User: What chemical problem does this site pose for a binder?

Advisor: The target, a tetratricopeptide repeat protein from Umezakia ovalisporum, presents a mostly helical surface mixing small and greasy residues with arginines, aspartates and asparagines. A binder must cover the nonpolar parts without leaving polar groups buried and unpaired.

User: Here is the target: RLNPNDADIYHNRGIARGGLGDHKGAIADYTQAIKLNPNDADIYRVRGLARGSLEDYEGAIADYTQAIKINPNDADIYHNRGIARGSLEDHKGAIADFNQAIRLNPNDADIYHNRGIARGSLEDHKGAIADFNQAIRLNPNDADIYHNRGIARGSLED

And the starting minibinder: EKFSKKEVKEVKKAIRSILKKAKDPEIKAILVMFLLFLDHAKTRRALKVIIEGYEEFLSKLEENN

The predicted pose of the binder on its target:
């Protein structure tokens, strides 16, 4: 009679709760879904997102790491872990993750944009500008990328 | 209250995932109804009400497992 199993119910309710801004309720549901289905990379991915929304970046990184262990070929998960690592000021770790995300999806402007930001934080302004140029090539109408390139250019001329 | 387009996309994806597995015609009909409501919602408030309804539906489904 009930076709969706408990893991599917918890997974879906967590996504609904996350969409409503209830990140704590979402995490509780994802945790129950993981208990019932521990080998679904997507559940770890979305729990990591909810944890990041609560600024639990260490918990987010742990969840993304488990998602990568299950599914090592998903560019989005590497991208998300890189963002969380950057939020903890682990810019070298972030760049390593963005490198993997780019290898798996070389046409995503957001990944180049974020790697450029991380490179700028390490004072690699030439590397940052190269990444912002690639992000602009892929998405020429995003004002934030031009703004960040201007900052990197100014830093070089000092 | 705001919903990003990405959050609505995640909810639709989640509903479609359950729909693929559903065998009970009543559950399938309810899942299709939520997809149709999300496709035709014109305001952020309507989206919120629909997603709250889906959360409540899943809560009741969980109680009956």
């Amino acid at each position: 009679r009930l076709n969706p199993n408990d893991a599917d119910i918890y997974h879906n309710r967590g996504i609904a709760r996350g969409g409503l801004g209830d990140h704590k309720g979402a995490i509780a549901d994802y945790t129950q879904a993981i208990k019932l289905n521990p080998n679904d990379a997507d559940i770890y991915r979305v729990r990591g997102l909810a944890r990041g929304s609560l600024e639990d970046y260490e918990g987010a990184i742990a969840d993304y790491t488990q998602a990568i262990k299950i599914n090592p070929n998903d560019a989005d998960i590497y991208h998300n872990r890189g963002i969380a690592r950057g939020s903890l000021e682990d810019h070298k770790g972030a760049i390593a993750d963005f490198n993997q995300a780019i290898r798996l999806n070389p046409n995503d402007a957001d990944i180049y944009h974020n790697r450029g930001i991380a490179r700028g934080s390490l004072e690699d302004h030439k590397g940052a500008i190269a990444d912002f140029n690639q992000a602009i090539r892929l998405n020429p109408n995003d004002a934030d990328i031009y703004h960040n390139r201007g900052i990197a250019r100014g830093s070089l001329e000092d | 209250e705001k919903f990003s387009k990405k959050e609505v996309k995640e909810v639709k994806k989640a509903i479609r995932s359950i729909l693929k597995k559903a065998k009970d015609p009543e559950i399938k009909a309810i899942l299709v109804m939520f997809l149709l409501f999300l496709d035709h919602a014109k305001t952020r408030r309507a989206l919120k009400v629909i997603i709250e309804g889906y959360e409540e539906f899943l809560s009741k489904l969980e109680e009956n497992n």

How are its mutants judged?

Advisor: All structures and effects come from computed predictions, with nothing measured in a lab. Each mutant is compared with the parent sequence, the best so far. Residues are the binder's unless I assign them to the target.

User: What happens with glutamine in place of Ile15, asparagine in place of Asp24 and valine in place of Lys48?

Advisor: The predicted effect is strongly negative, with no reliable binding pose. In the parent sequence, Ile15's backbone hydrogen-bonds to target Asn12, while the other two only graze the target. Glutamine could keep that backbone bond, so the contacts leave this unexplained.

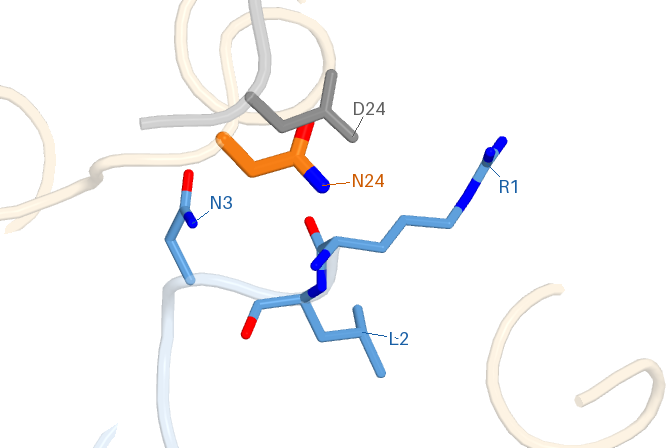
Asparagine in place of Asp24, overlaid on the parent pose near target Arg1, Leu2 and Asn3, with old side chain gray, new orange and target blue. In every panel, a dashed line is a polar contact in that particular model; the text counts only contacts that most of the models share.

User: And serine in place of Ile15, tyrosine in place of Glu26 and isoleucine in place of Lys48?

Advisor: Again the predicted effect is sharply negative, and the pose is uncertain. Glu26 has no stable target contact to lose. Both mutants so far alter positions 15 and 48, so either could matter.

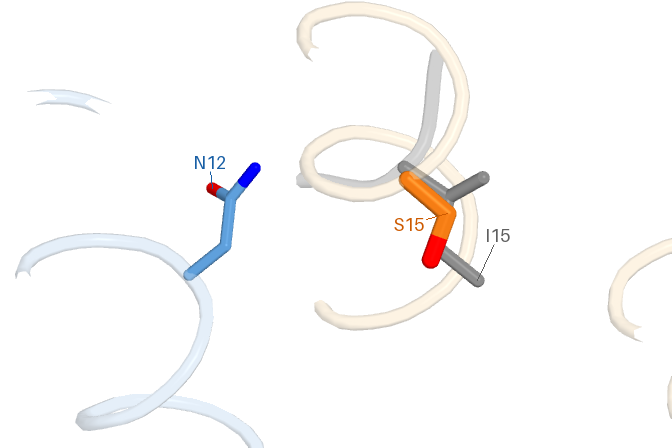
Serine in place of Ile15, with target Asn12.

User: Methionine in place of Glu1, isoleucine in place of Phe3 and alanine in place of Glu10?

Advisor: The predicted effect is neutral. Position 1 stays free, and Ile3 brushes target Gly19 and Leu20. Alanine gives up Glu10's salt bridge to target Arg45, suggesting that this pairing is dispensable.

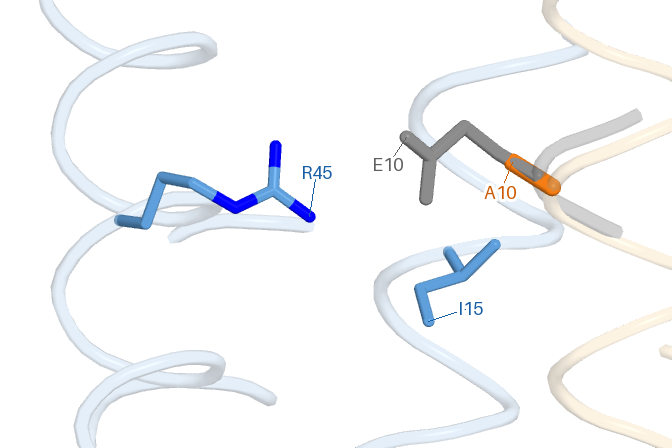
Alanine in place of Glu10, with target Ile15 and Arg45.

User: Phenylalanine in place of Lys13, phenylalanine in place of Tyr54 and lysine in place of Leu61?

Advisor: A large negative effect is predicted, without a dependable pose. Removing Lys13's charge from beside target Arg45 might help, but position 54 loses the hydroxyl that can hydrogen-bond to target Asn12, and a charge replaces the leucine against target Leu2 and Ile9.

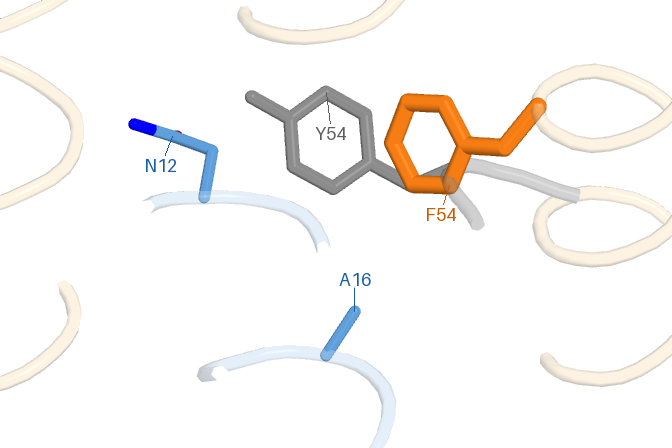
Phenylalanine in place of Tyr54, overlaid on the parent pose near target Asn12 and Ala16.

User: Leucine in place of Phe3, lysine in place of Glu7 and aspartate in place of Lys23?

Advisor: The predicted effect is heavily negative, and no convincing complex forms. Only Glu7 has a steady contact, against target Gly19. Lysine there may suit an arginine-rich surface poorly, though that is an inference.

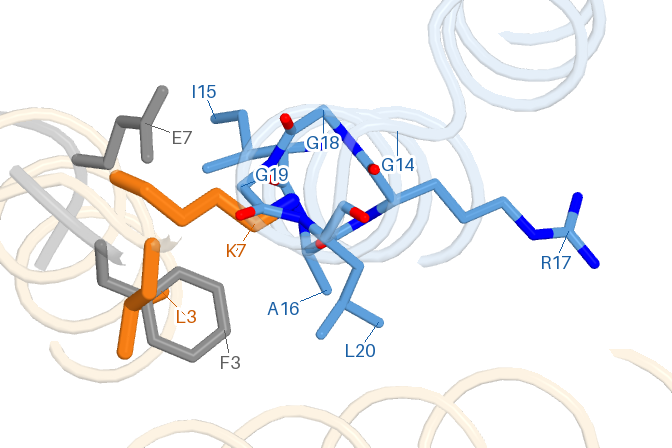
Lysine in place of Glu7 and leucine in place of Phe3, overlaid on the parent pose beside target Gly14 through Leu20.

User: Tyrosine in place of Glu55, serine in place of Leu61 and glutamine in place of Glu62?

Advisor: Here the predicted effect is negative. Tyr55 trades a salt bridge with target Arg17 for packing and a hydrogen bond. Gln62 hydrogen-bonds to target Arg13 instead of Tyr10. Ser61 loses leucine's nonpolar contacts with target Leu2 and Ile9, a plausible cost.

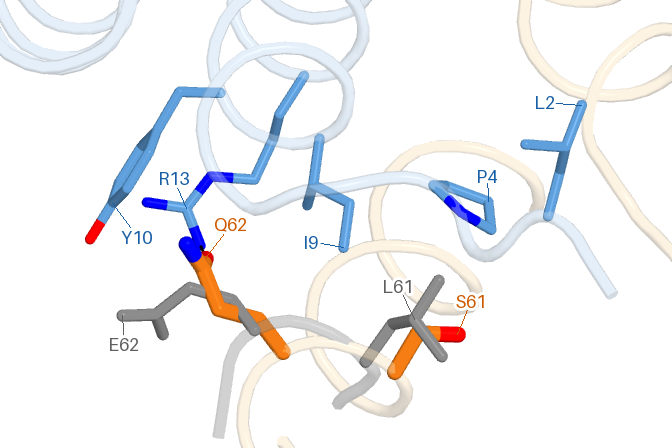
Glutamine in place of Glu62 and serine in place of Leu61, with target Leu2, Pro4, Ile9, Tyr10 and Arg13.

User: Threonine in place of Ile15, arginine in place of Ala22 and serine in place of Ile51?

Advisor: The predicted effect is severely negative, leaving the pose unresolved. Ile51 covers target Ala16 and Leu20, a greasy patch that small, polar serine probably cannot fill. The other mutations may contribute too.

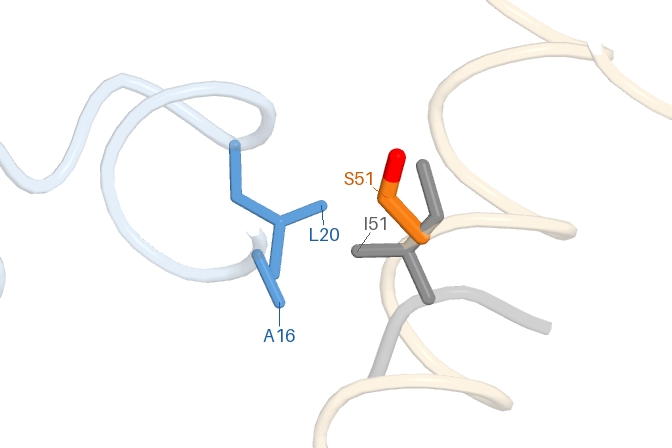
Serine in place of Ile51, with target Ala16 and Leu20.

User: Glutamine in place of Glu10, glycine in place of Val11 and serine in place of Glu62?

Advisor: This mutant's predicted effect is very negative, with no trustworthy pose. Losing Glu10's charge was tolerated earlier. Likelier causes are glycine loosening the first helix, or serine falling short of Glu62's target partners, Ile9 and Tyr10.

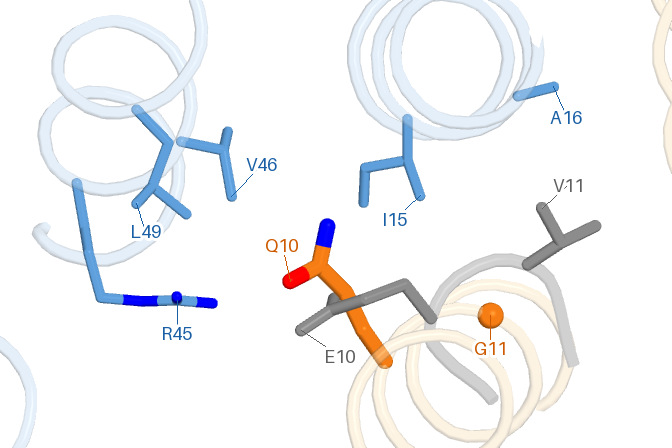
Glutamine in place of Glu10 and glycine in place of Val11, with target Ile15, Ala16, Arg45, Val46 and Leu49.

User: Leucine in place of Ile15, glutamine in place of Glu52 and asparagine in place of Leu58?

Advisor: The prediction is a strongly negative effect, again without a settled pose. Glu52 rests on target Leu20, and Leu58 on target Asn12 and Arg13, where asparagine offers less nonpolar surface. Ile15's exact shape may also matter.

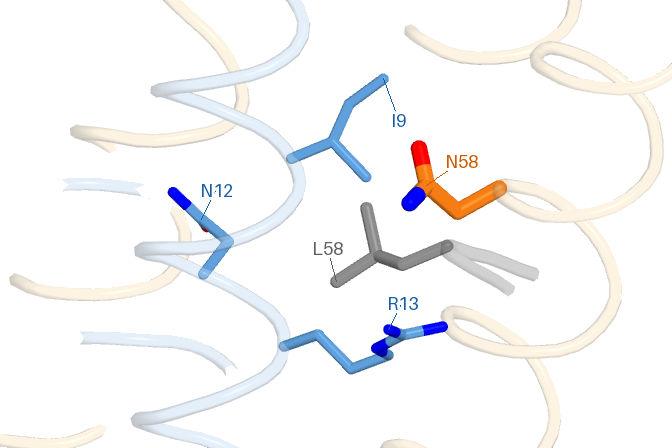
Asparagine in place of Leu58, overlaid on the parent pose near target Ile9, Asn12 and Arg13.

User: Valine in place of Ile51, isoleucine in place of Glu55 and aspartate in place of Ser59?

Advisor: The predicted effect is strongly positive, making this the new parent sequence. Val51 still covers target Ala16 and Leu20, and Lys48 now settles against that leucine. Ile55 gives up the salt bridge to target Arg17 but packs on target Arg13, Ala16 and Arg17. Asp59 turns a hydrogen bond with target Arg13 into a salt bridge. Covering the arginines' greasy stems while pairing a charged tip plausibly helps, though no mutation is isolated.

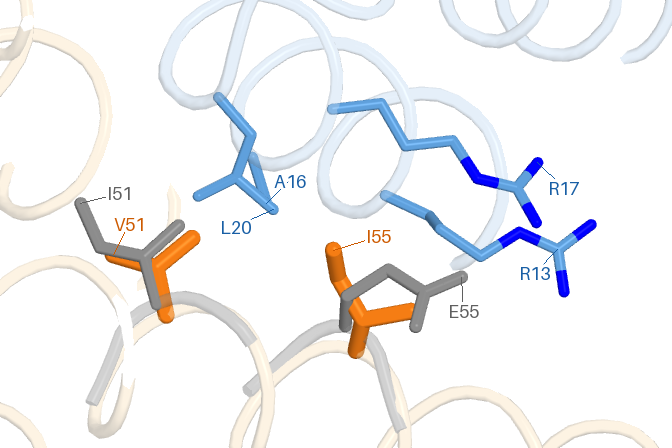
Isoleucine in place of Glu55 and valine in place of Ile51, with target Arg13, Ala16, Arg17 and Leu20.

User: Serine in place of Lys2, isoleucine in place of Phe3 and serine in place of Glu7?

Advisor: A positive effect is predicted, and all three carry forward. Ser2 loses a faint touch on target Gly19. Ile3 and Ser7 stay against that glycine, though position 3 lets go of target Leu20. No new contact explains the gain.

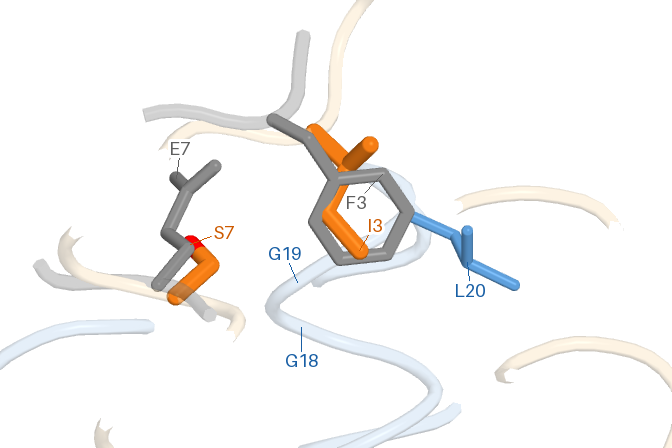
Isoleucine in place of Phe3 and serine in place of Glu7, with target Gly18, Gly19 and Leu20.

User: Leucine in place of Ala22, phenylalanine in place of Leu58 and serine in place of Glu62?

Advisor: The predicted effect is deeply negative. Leu22 reaches target Leu2, and Phe58 adds target Leu2 and Ile9, but Tyr54 stops packing on target Asn12, perhaps displaced by the ring. Ser62 loses the hydrogen bond to target Tyr10 and the salt bridge to target Arg13 that Glu62 makes in this parent.

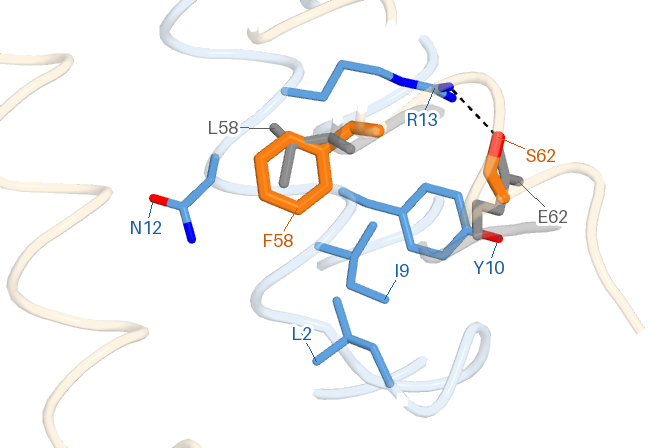
Phenylalanine in place of Leu58 and serine in place of Glu62, with target Leu2, Ile9, Tyr10, Asn12 and Arg13.

User: Serine in place of Ala22, leucine in place of Ile55 and alanine in place of Leu61?

Advisor: Together they have a large negative predicted effect. Ser22 makes no steady contact, Leu55 misses target Ala16, and Ala61 touches target Leu2 instead of Pro4 and Ile9. Thinner nonpolar coverage may be responsible.

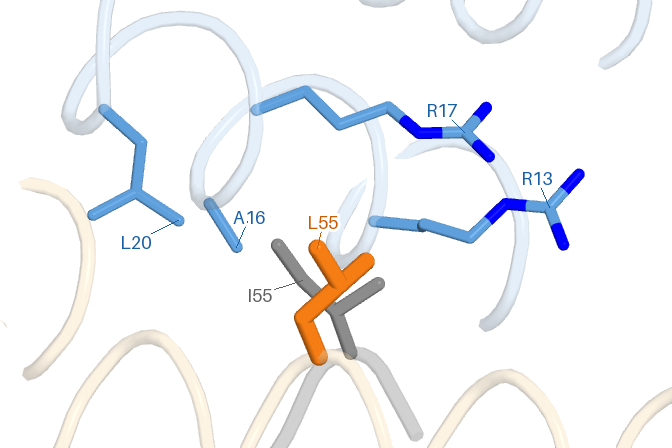
Leucine in place of Ile55, with target Arg13, Ala16, Arg17 and Leu20.

User: Asparagine in place of Asp24, lysine in place of Met33 and phenylalanine in place of Lys60?

Advisor: The predicted effect is negligible, so the parent sequence stays. Position 24 still skims target Asn3, and the other two remain outside the interface.

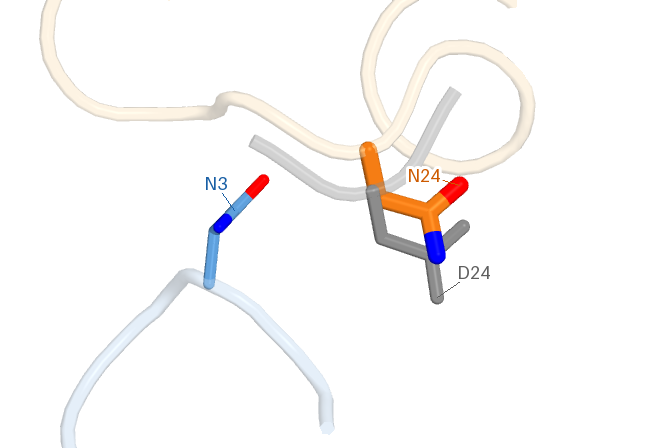
Asparagine in place of Asp24, with target Asn3.

User: Phenylalanine in place of Ile3, aspartate in place of Glu52 and glutamate in place of Leu58?

Advisor: The predicted effect is steeply negative, with no credible pose. Earlier parents carry Phe3, and Glu52 only grazes target Leu20. Suspicion falls on putting a charge where Leu58 packs against target Asn12 and Arg13.

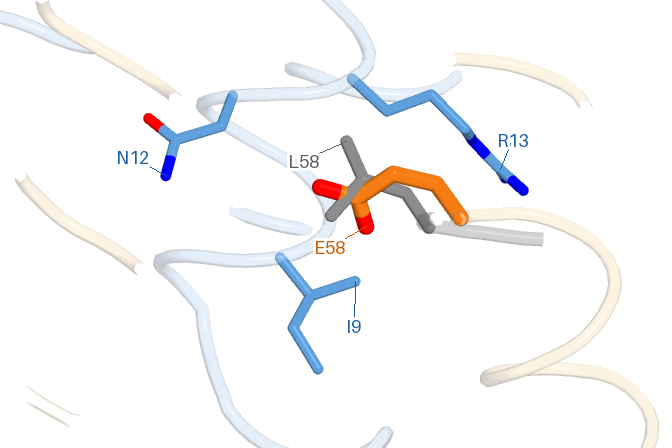
Glutamate in place of Leu58, with target Ile9, Asn12 and Arg13.

User: Phenylalanine in place of Val11, asparagine in place of Lys21 and isoleucine in place of Leu61?

Advisor: The predicted effect is negative, and large. Ile61 retains target Pro4 and Ile9, but Asn21 loses the salt bridge to target Asp8. Phe11 contacts target Ala16 instead of Ile15, and its bulk may explain why Ser7 and Ala14 lose packing.

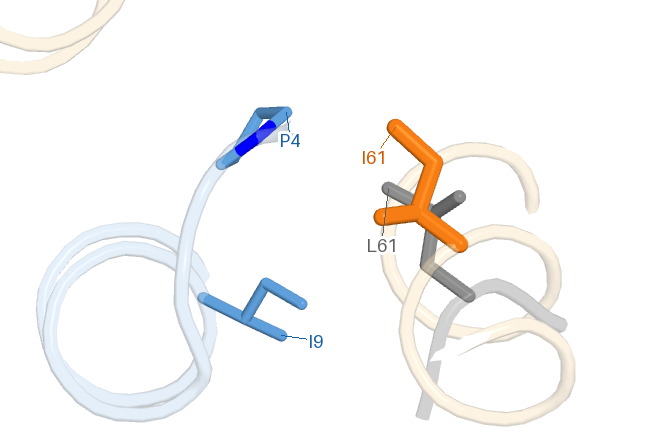
Isoleucine in place of Leu61, with target Pro4 and Ile9.

User: Which design is best overall?

Advisor: The one carrying Ser2, Ile3, Ser7, Val51, Ile55 and Asp59, whose confidently predicted interface ranks far above the start: ESISKKSVKEVKKAIRSILKKAKDPEIKAILVMFLLFLDHAKTRRALKVIVEGYIEFLDKLEENN

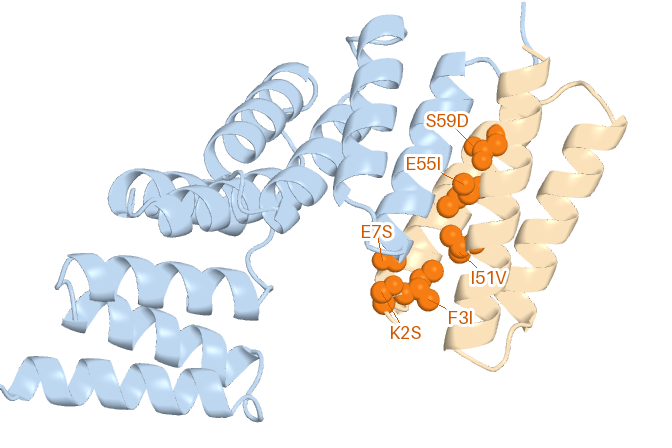
The final complex, with target pale blue, binder pale orange and mutated side chains as orange spheres.

User: What does this target want from a binder?

Advisor: The predictions favor compact, branched nonpolar side chains at 51 and 55 over target Ala16, Leu20 and the arginine stems, with acids at 59 and 62 pairing with target Arg13. They favor surrounding target Asn12 with Ala14, Ile15, Ile18, Tyr54 and Leu58, and keeping Leu61 on target Pro4 and Ile9 and Lys21 beside target Asp8.

Because mutations come in threes, individual preferences remain inferences. With that caution, avoid replacing Ile15, Leu58, Leu61 or Glu62, putting serine at 51, or putting glycine or a bulky ring at 11.